User: The target is 5-carboxymethyl-2-hydroxymuconate isomerase from Moraxella, and the binder is a nanobody.

Target sequence: MPQVIIELAPSVKASEQAVLTAVNQALDDSGVFRLSDIKSRLYRPEFCLVGDGTMPQGFVYVKVAIMAGRSDEIKANLAECVMTALKNLLSADNPDIQYGVEVVDLAGYLKG

Starting nanobody: QVQLQESGGGLEQPGGSLRLSCATSGVTISNFATGWYRQAPGKQRELVATFGRKGSTYYADFVEGRFTISRDNAKNTVYLQMNGLRPEDTAVYYCHALIGGVDGGPPKFYWGQGTQVTVSS

In silico complex, binder last:
Amino acid sequence: MPQVIIELAPSVKASEQAVLTAVNQALDDSGVFRLSDIKSRLYRPEFCLVGDGTMPQGFVYVKVAIMAGRSDEIKANLAECVMTALKNLLSADNPDIQYGVEVVDLAGYLKG
Amino acid sequence: QVQLQESGGGLEQPGGSLRLSCATSGVTISNFATGWYRQAPGKQRELVATFGRKGSTYYADFVEGRFTISRDNAKNTVYLQMNGLRPEDTAVYYCHALIGGVDGGPPKFYWGQGTQVTVSS
């Protein structure tokens, strides 16, 4: 189980499937998870606003929710793997976008 | 029993180079993510570089292209080539392997004892 949510601003030039694949490959490469447990979804919000609209409007945000009890070092590794994968995929076509990666603990999580 | 042993630390001048080695036993490192952390006196341990289980490399921003992580599977050894050394690189450098997660179990870091790198000011 990591539950992965990707939010991609409408203006970002990217294949949605390529972003999903790159993020899942980075998470697999980290060695923290069994590959089949990684569940990712990507949203392009219909409406977005960065600041007051006068600055570049592109961004990507990834939240990786994991089982509680993992060390800060494991969380830092996960965030770095995802961040690097996003920059490698997106930076050439999107020089002005902002990147955010957050690793959080799942609360009250039950898997069936 | 998984064991990691760092070597190659020492005293260097600014702009100099060092190559750190991490010899491992008790596990085949090509199956796992490995990497390096460092800890300067009075500071928290921080990520330097990771060699992913499938061979991708990841670096902290402060590395700025100066360090290169590599893995020799035949020797079961991970390396950190450190170029352009700066006084702020002074720290104990620890190698690690991340084991257990890919099989669905709890992931765990295994750490070496560390090797001191000192860059004179």
């Amino acid at each position: 189980m990591p539950q992965v949510i990707i939010e991609l601003a409408p203006s970002v030039k990217a294949s949605e499937q390529a972003v999903l694949t790159a993020v899942n490959q980075a998470l697999d490469d980290s060695g923290v998870f069994r590959l089949s447990d990684i569940k990712s979804r990507l949203y392009r919000p219909e409406f977005c606003l960065v600041g007051d609209g006068t600055m570049p409007q592109g961004f990507v945000y990834v939240k990786v929710a994991i089982m509680a009890g993992r060390s800060d070092e494991i969380k830092a590794n996960l965030a770095e793997c995802v961040m690097t994968a996003l920059k490698n995929l997106l930076s050439a076509d999107n020089p002005d976008i902002q990147y955010g990666v957050e690793v959080v603990d799942l609360a009250g999580y039950l898997k069936g | 029993q998984v064991q990691l042993q760092e070597s190659g630390g020492g005293l260097e001048q600014p702009g100099g180079s060092l190559r750190l080695s991490c010899a491992t036993s008790g596990v085949t490192i090509s199956n796992f993510a490995t990497g390096w952390y460092r800890q300067a006196p009075g500071k928290q341990r921080e990520l330097v570089a990771t060699f992913g289980r499938k061979g991708s490399t990841y670096y902290a921003d402060f590395v700025e292209g100066r360090f290169t992580i590599s893995r020799d599977n035949a020797k079961n050894t991970v390396y950190l080539q450190m170029n352009g050394l700066r006084p702020e690189d002074t720290a104990v450098y620890y190698c690690h392997a991340l084991i257990g997660g890919v099989d669905g179990g709890p992931p765990k870091f295994y750490w070496g004892q560390g090797t001191q790198v000192t860059v004179s000011s």

Where does the nanobody sit?

Advisor: On a mostly helical surface, around target residues 22 to 35 and 69 to 91. It includes acidic Asp28 and Asp29, hydrophobic Val32 and Ile74, polar Asn77 and basic Arg70. Numbering is sequential along each chain, with no antibody scheme. All structures and binding effects here are predictions and may be mistaken.

User: Each trial alters the best design so far, the template. What do Y58S, D103K and G104L do in trial 1?

Advisor: They are predicted to be very harmful. In the template, CDR2's Tyr58 hydrogen-bonds to target Asp29 and rests against Cys81 and Thr84, while CDR3's Asp103 and Gly104 only graze target Arg34. The variant cannot be placed reliably; losing the ring is one possible cause.

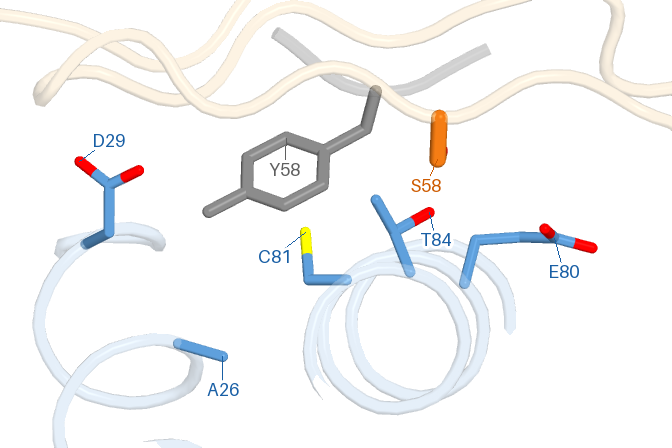
Y58S near target Asp29, Cys81 and Thr84, with the old side chain gray, the new one orange and target residues blue. In every panel, a dashed line is a polar contact in that particular model; a bond that most other predictions lack is treated as absent in the text.

User: What about G52S and Y58G in trial 2?

Advisor: This pair is predicted to be strongly deleterious. The binder loses Tyr58's ring and adds a side chain at 52, beside target Asp29. No dependable binding position emerges, and neither swap can be singled out.

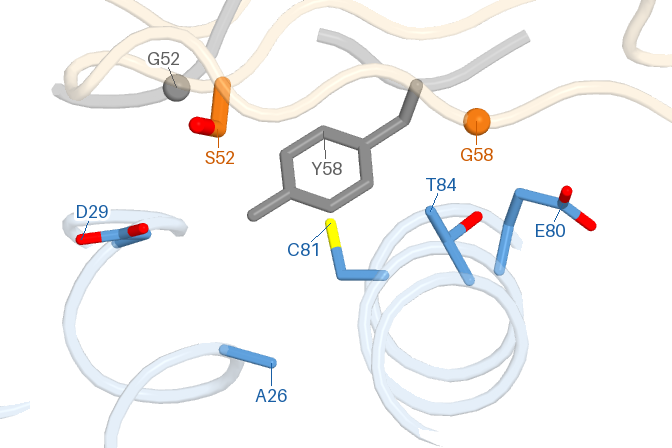
Y58G and G52S near target Asp29, Cys81 and Thr84.

User: And G104A with P107V in trial 3?

Advisor: They are predicted to be harmful. Binder Val107 keeps proline's contacts with target Val32 and Ile74 but loses Arg70, and the new Ala104 makes no lasting contact. Binder Tyr37 and Thr50 also lose hydrogen bonds.

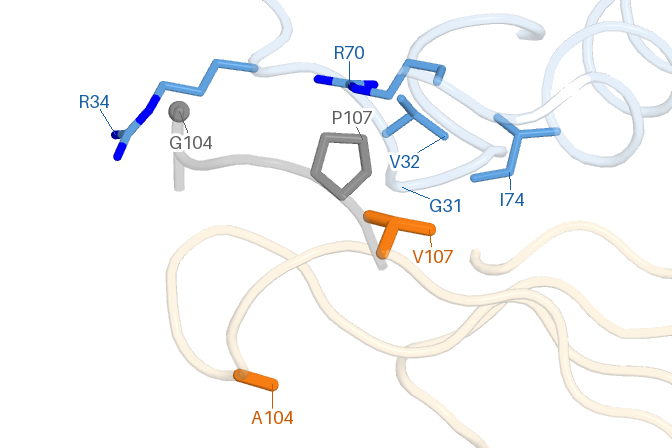
P107V and G104A near target Val32, Arg34, Arg70 and Ile74.

User: Trial 4 combines A33D, S56N and P106R. What happens?

Advisor: The set is predicted to be very harmful, leaving no reliable complex. Binder Ser56 normally hydrogen-bonds to target Asp29, which the binder's Ala33 brushes, while its Pro106 has no steady partner. An acid at 33 might repel Asp29.

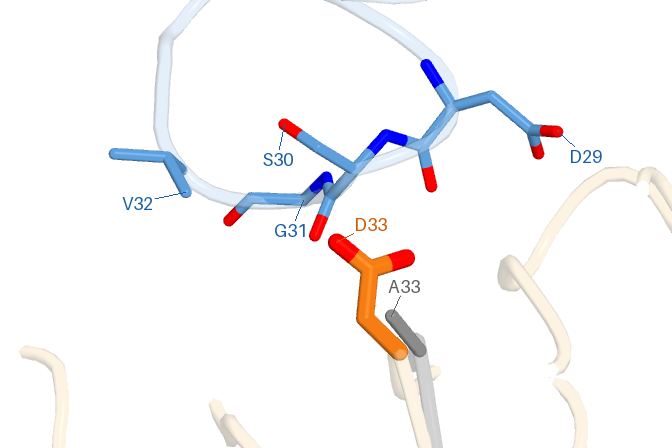
A33D overlaid on the earlier design's pose, near target Asp29 and Ser30.

User: How do G101A and G104P fare in trial 5?

Advisor: They are predicted to be highly deleterious. The template's Gly101 pairs its backbone with target Arg34, whereas the variant has no clear placement. CDR3 may need a shape that glycine allows.

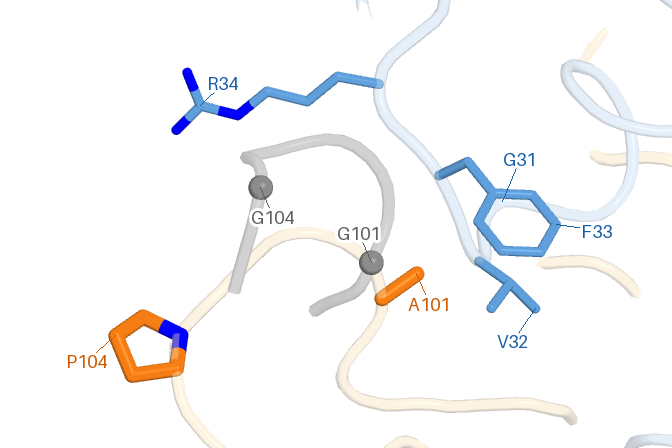
G101A and G104P beside target Gly31 through Arg34.

User: Trial 6 brings A33N, G52K and P107M. The result?

Advisor: Together they are predicted to be very harmful. The binder gains bulk at two positions beside target Asp29 and loses the proline lying against target Val32, Arg70 and Ile74. The new arrangement is too uncertain to interpret.

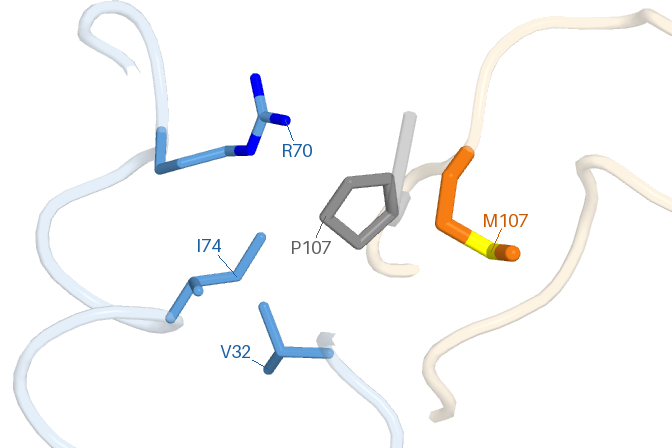
P107M overlaid on the earlier design's pose, near target Val32, Arg70 and Ile74.

User: What of T50V, S56P and L98I in trial 7?

Advisor: They are predicted to be neutral, so the template stays. Binder positions 50 and 56 lose hydrogen bonds to target Asn77 and Asp29, respectively. Perhaps in compensation, Val50 meets target Cys81, and Ile98 reaches target Asn77 while keeping leucine's contacts with Val32 and Ile74.

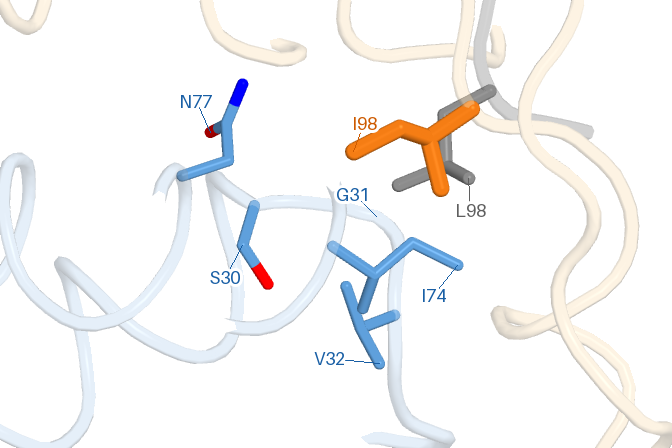
L98I near target Val32, Ile74 and Asn77.

User: What does S56R do in trial 8?

Advisor: This swap is predicted to be strongly beneficial. Where serine hydrogen-bonds to target Asp29, arginine forms salt bridges with both Asp28 and Asp29 and leans on Gln25. Its length and positive charge probably suit this acidic patch. Binder Tyr37 also trades target Glu73 for hydrogen bonds to Asn77 and Glu80. This becomes the template.

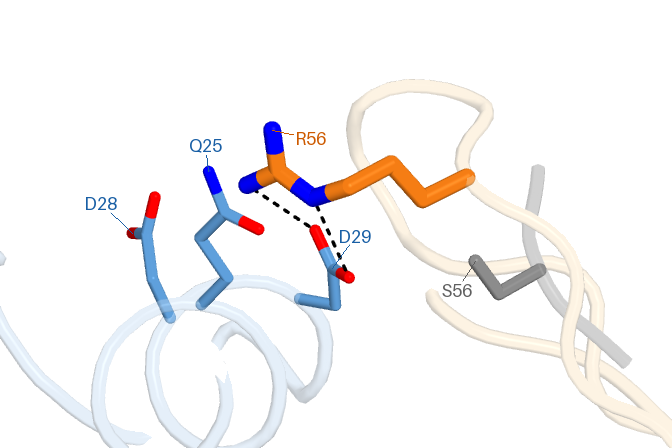
S56R near target Gln25, Asp28 and Asp29.

User: And R56N in trial 9?

Advisor: It is predicted to be harmful. Asparagine hydrogen-bonds to target Gln25 and Asp29 but gives up both salt bridges, suggesting that polarity alone cannot replace charge here. The template keeps Arg56.

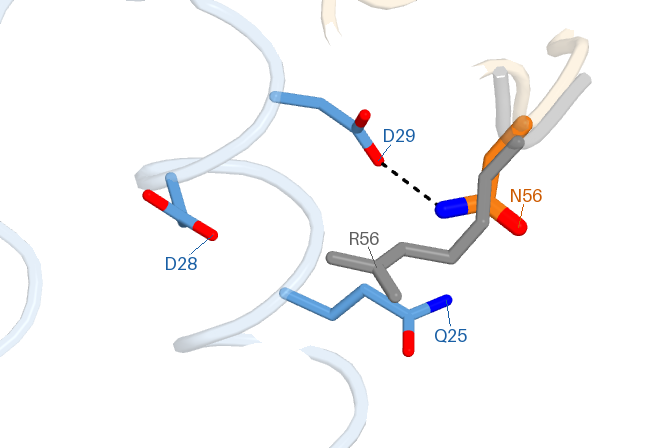
R56N near target Gln25, Asp28 and Asp29.

User: Trial 10 has G52L, R53H and F109V. How does it compare?

Advisor: The trio is predicted to be severely deleterious, with no trustworthy placement. In the template, Arg53 forms a salt bridge with target Asp28, and Phe109 lies against target Glu73 and Asn77. Lost charge, reduced packing or crowding at binder position 52 could each contribute.

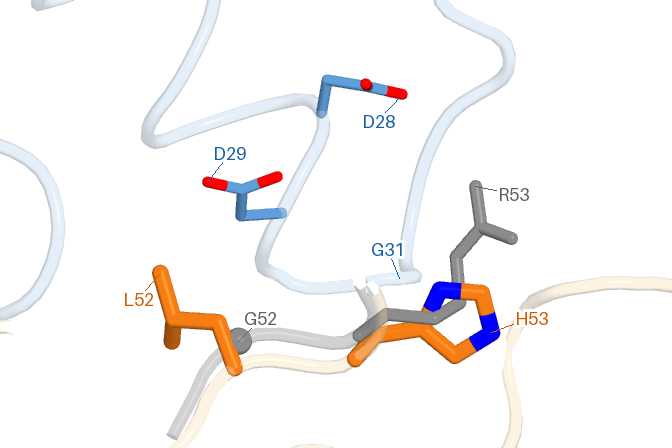
R53H and G52L near target Asp28, Asp29 and Gly31.

User: What about P107M and F109Y in trial 11?

Advisor: They are predicted to be very harmful. Binder Tyr109 adds a hydrogen bond to target Asn77, but Met107 leaves target Ile74 for Gly31. Binder Val102 loses its backbone bond to target Gly31 and its contacts with Phe33 and Arg34, which may outweigh the gain.

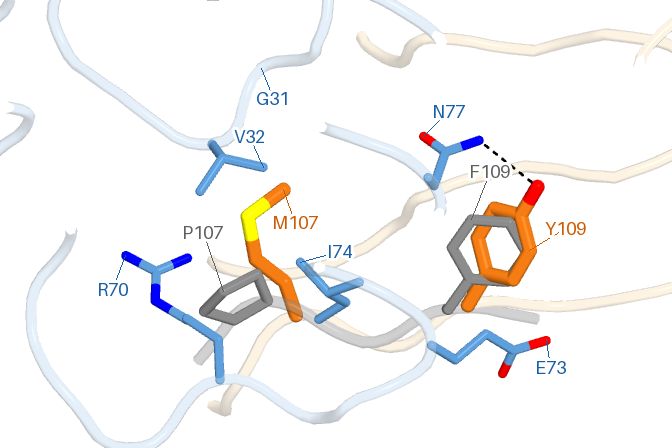
F109Y and P107M near target Gly31, Val32, Ile74 and Asn77.

User: And R56T, L98T and V102I in trial 12?

Advisor: These are predicted to be strongly deleterious, and no convincing complex forms. The binder gives up Arg56's salt bridges, puts a smaller polar residue where Leu98 meets target Val32 and Ile74, and enlarges its Val102 beside target Phe33.

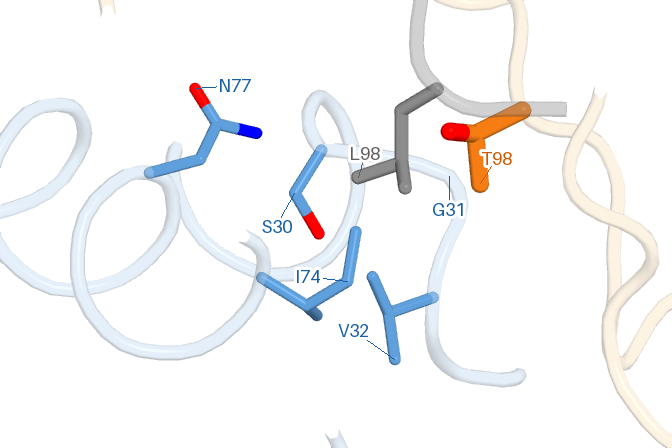
L98T near target Ser30, Val32 and Ile74.

User: Trial 13 pairs T50Y with F109Y. What follows?

Advisor: The pair is predicted to be very harmful. Binder Thr50 just brushes target Cys81, and Phe109 already meets target Glu73 and Asn77. The tyrosines may lack room, though the variant's placement is too doubtful to tell.

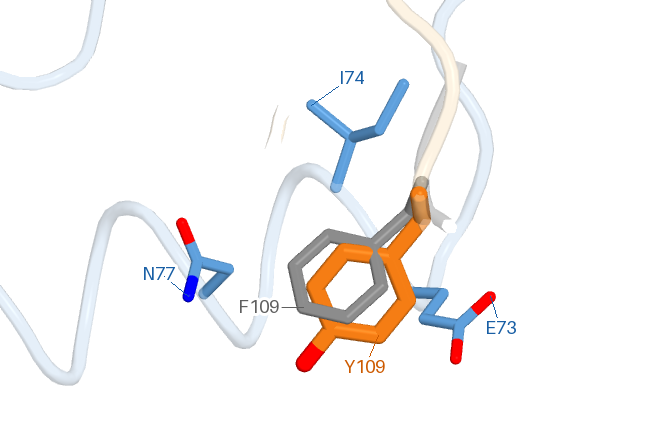
F109Y near target Glu73, Ile74 and Asn77.

User: How about Y58N, V102I and F109Y in trial 14?

Advisor: They are predicted to be highly deleterious. All three alter contacting residues, including binder Tyr58, which hydrogen-bonds to target Asp29 and touches Ala85. Without a reliable structure, the cause stays open.

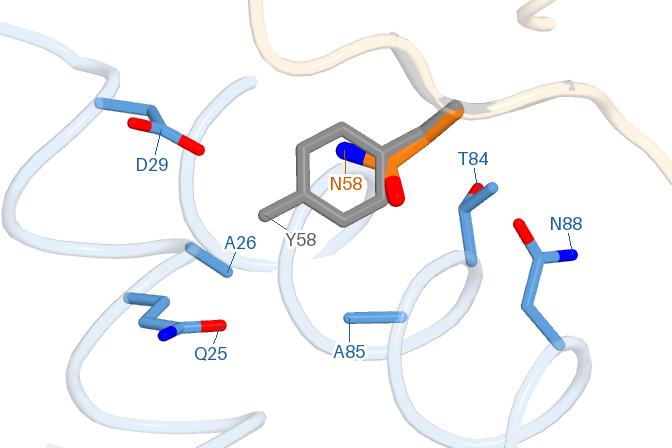
Y58N overlaid on the earlier design's pose, near target Asp29 and Ala85.

User: What do A33Q and F109L do in trial 15?

Advisor: They are predicted to be helpful. In CDR1, Gln33 keeps alanine's contact with target Ser30 and adds a hydrogen bond to Asn77. Binder Leu109 retains target Glu73 and Asn77 and also reaches hydrophobic Ile74. Either swap could explain the gain, and both enter the template.

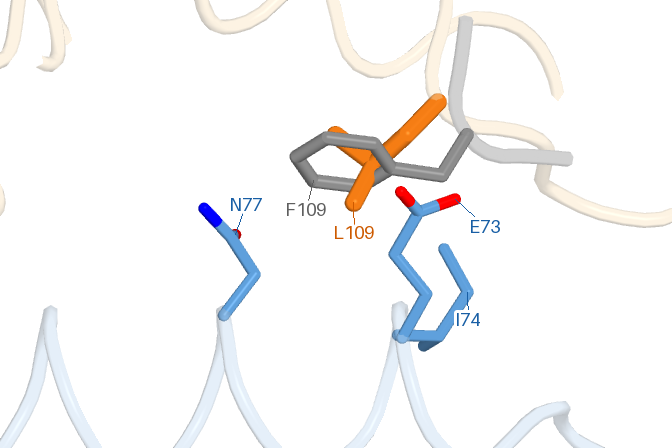
F109L near target Glu73, Ile74 and Asn77.

User: And F32H, Y58R and P106E in trial 16?

Advisor: The combination is predicted to be beneficial. Binder Arg58 replaces tyrosine's hydrogen bond to target Asp29 with a salt bridge, and Glu106 pairs with target Arg70 where proline has no steady partner. Binder position 32 makes no lasting contact either way. Matching charges plausibly helps, although binder Arg53 loses its bridge to target Asp28. All three swaps carry forward.

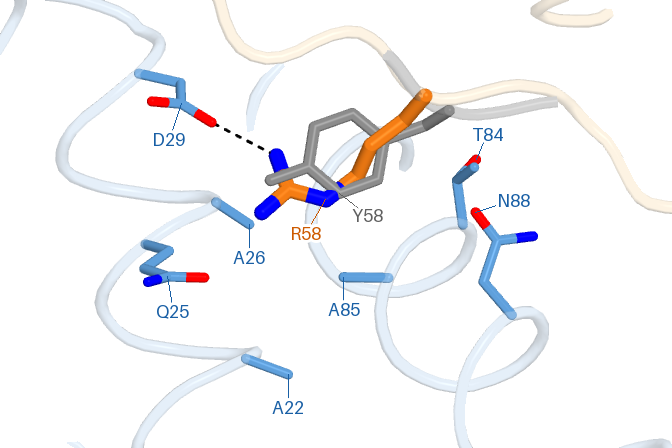
Y58R near target Ala26, Asp29 and Ala85.

User: What does G52H do in trial 17?

Advisor: It is predicted to be very harmful. Histidine presses against target Asp29, which glycine only grazes, while binder Arg53 loses its backbone bond to that residue. Binder Gln33 and Leu47 lose contacts too, suggesting that the ring wedges the surfaces apart.

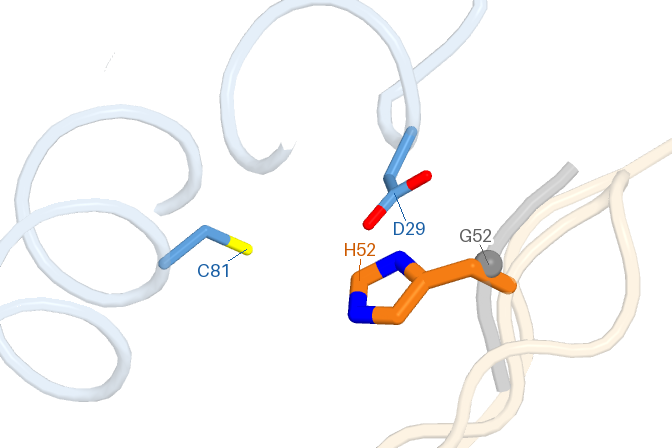
G52H near target Asp29 and Cys81.

User: And L98F with P107L in trial 18?

Advisor: They are predicted to be strongly deleterious. Binder Leu107 keeps proline's partners, but Phe98 leaves target Val32 and Ile74 for Ser30 and Asn77. Binder Gln33 and Tyr37 each lose a hydrogen bond, perhaps because the ring is too bulky.

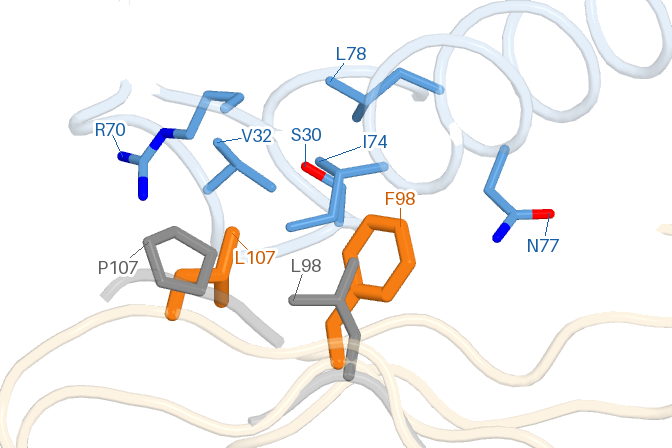
L98F and P107L near target Ser30, Val32, Ile74 and Asn77.

User: Which design is best overall?

Advisor: The one from trial 16, carrying F32H, A33Q, S56R, Y58R, P106E and F109L. Together these are predicted to be strongly beneficial relative to the start, with a confidently modelled interface.

Final sequence: QVQLQESGGGLEQPGGSLRLSCATSGVTISNHQTGWYRQAPGKQRELVATFGRKGRTRYADFVEGRFTISRDNAKNTVYLQMNGLRPEDTAVYYCHALIGGVDGGEPKLYWGQGTQVTVSS

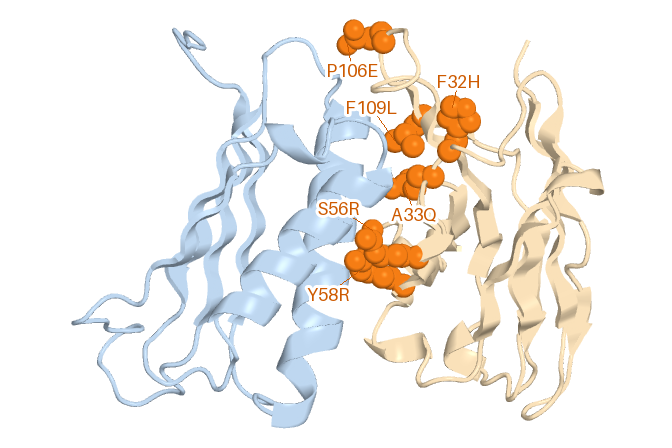
The final complex, with the target pale blue, the binder pale orange and side chains that differ from the start as orange spheres.

User: What does this target want from a binder?

Advisor: The predictions favor long, positive CDR2 side chains facing the acidic patch: binder Arg56 and Arg58 at target Asp29, and binder Lys54 at target Asp28. Of these, only Arg56 is supported by single swaps.

They also favor moderately sized hydrophobic residues, binder Leu98, Pro107 and Leu109, over the target's Val32 and Ile74 patch, with backbone bonds from binder Arg53 and Val102. Around these, binder Gln33 and Tyr37 hydrogen-bond to target Asn77, and binder Glu106 pairs with target Arg70.

On the binder, the predictions argue against bulk at Gly52 and against removing the charge at 56. Replacing Pro107, shrinking residue 58, putting threonine or phenylalanine at 98, or putting tyrosine at 109 also looks unfavorable, though that evidence comes only from combined swaps.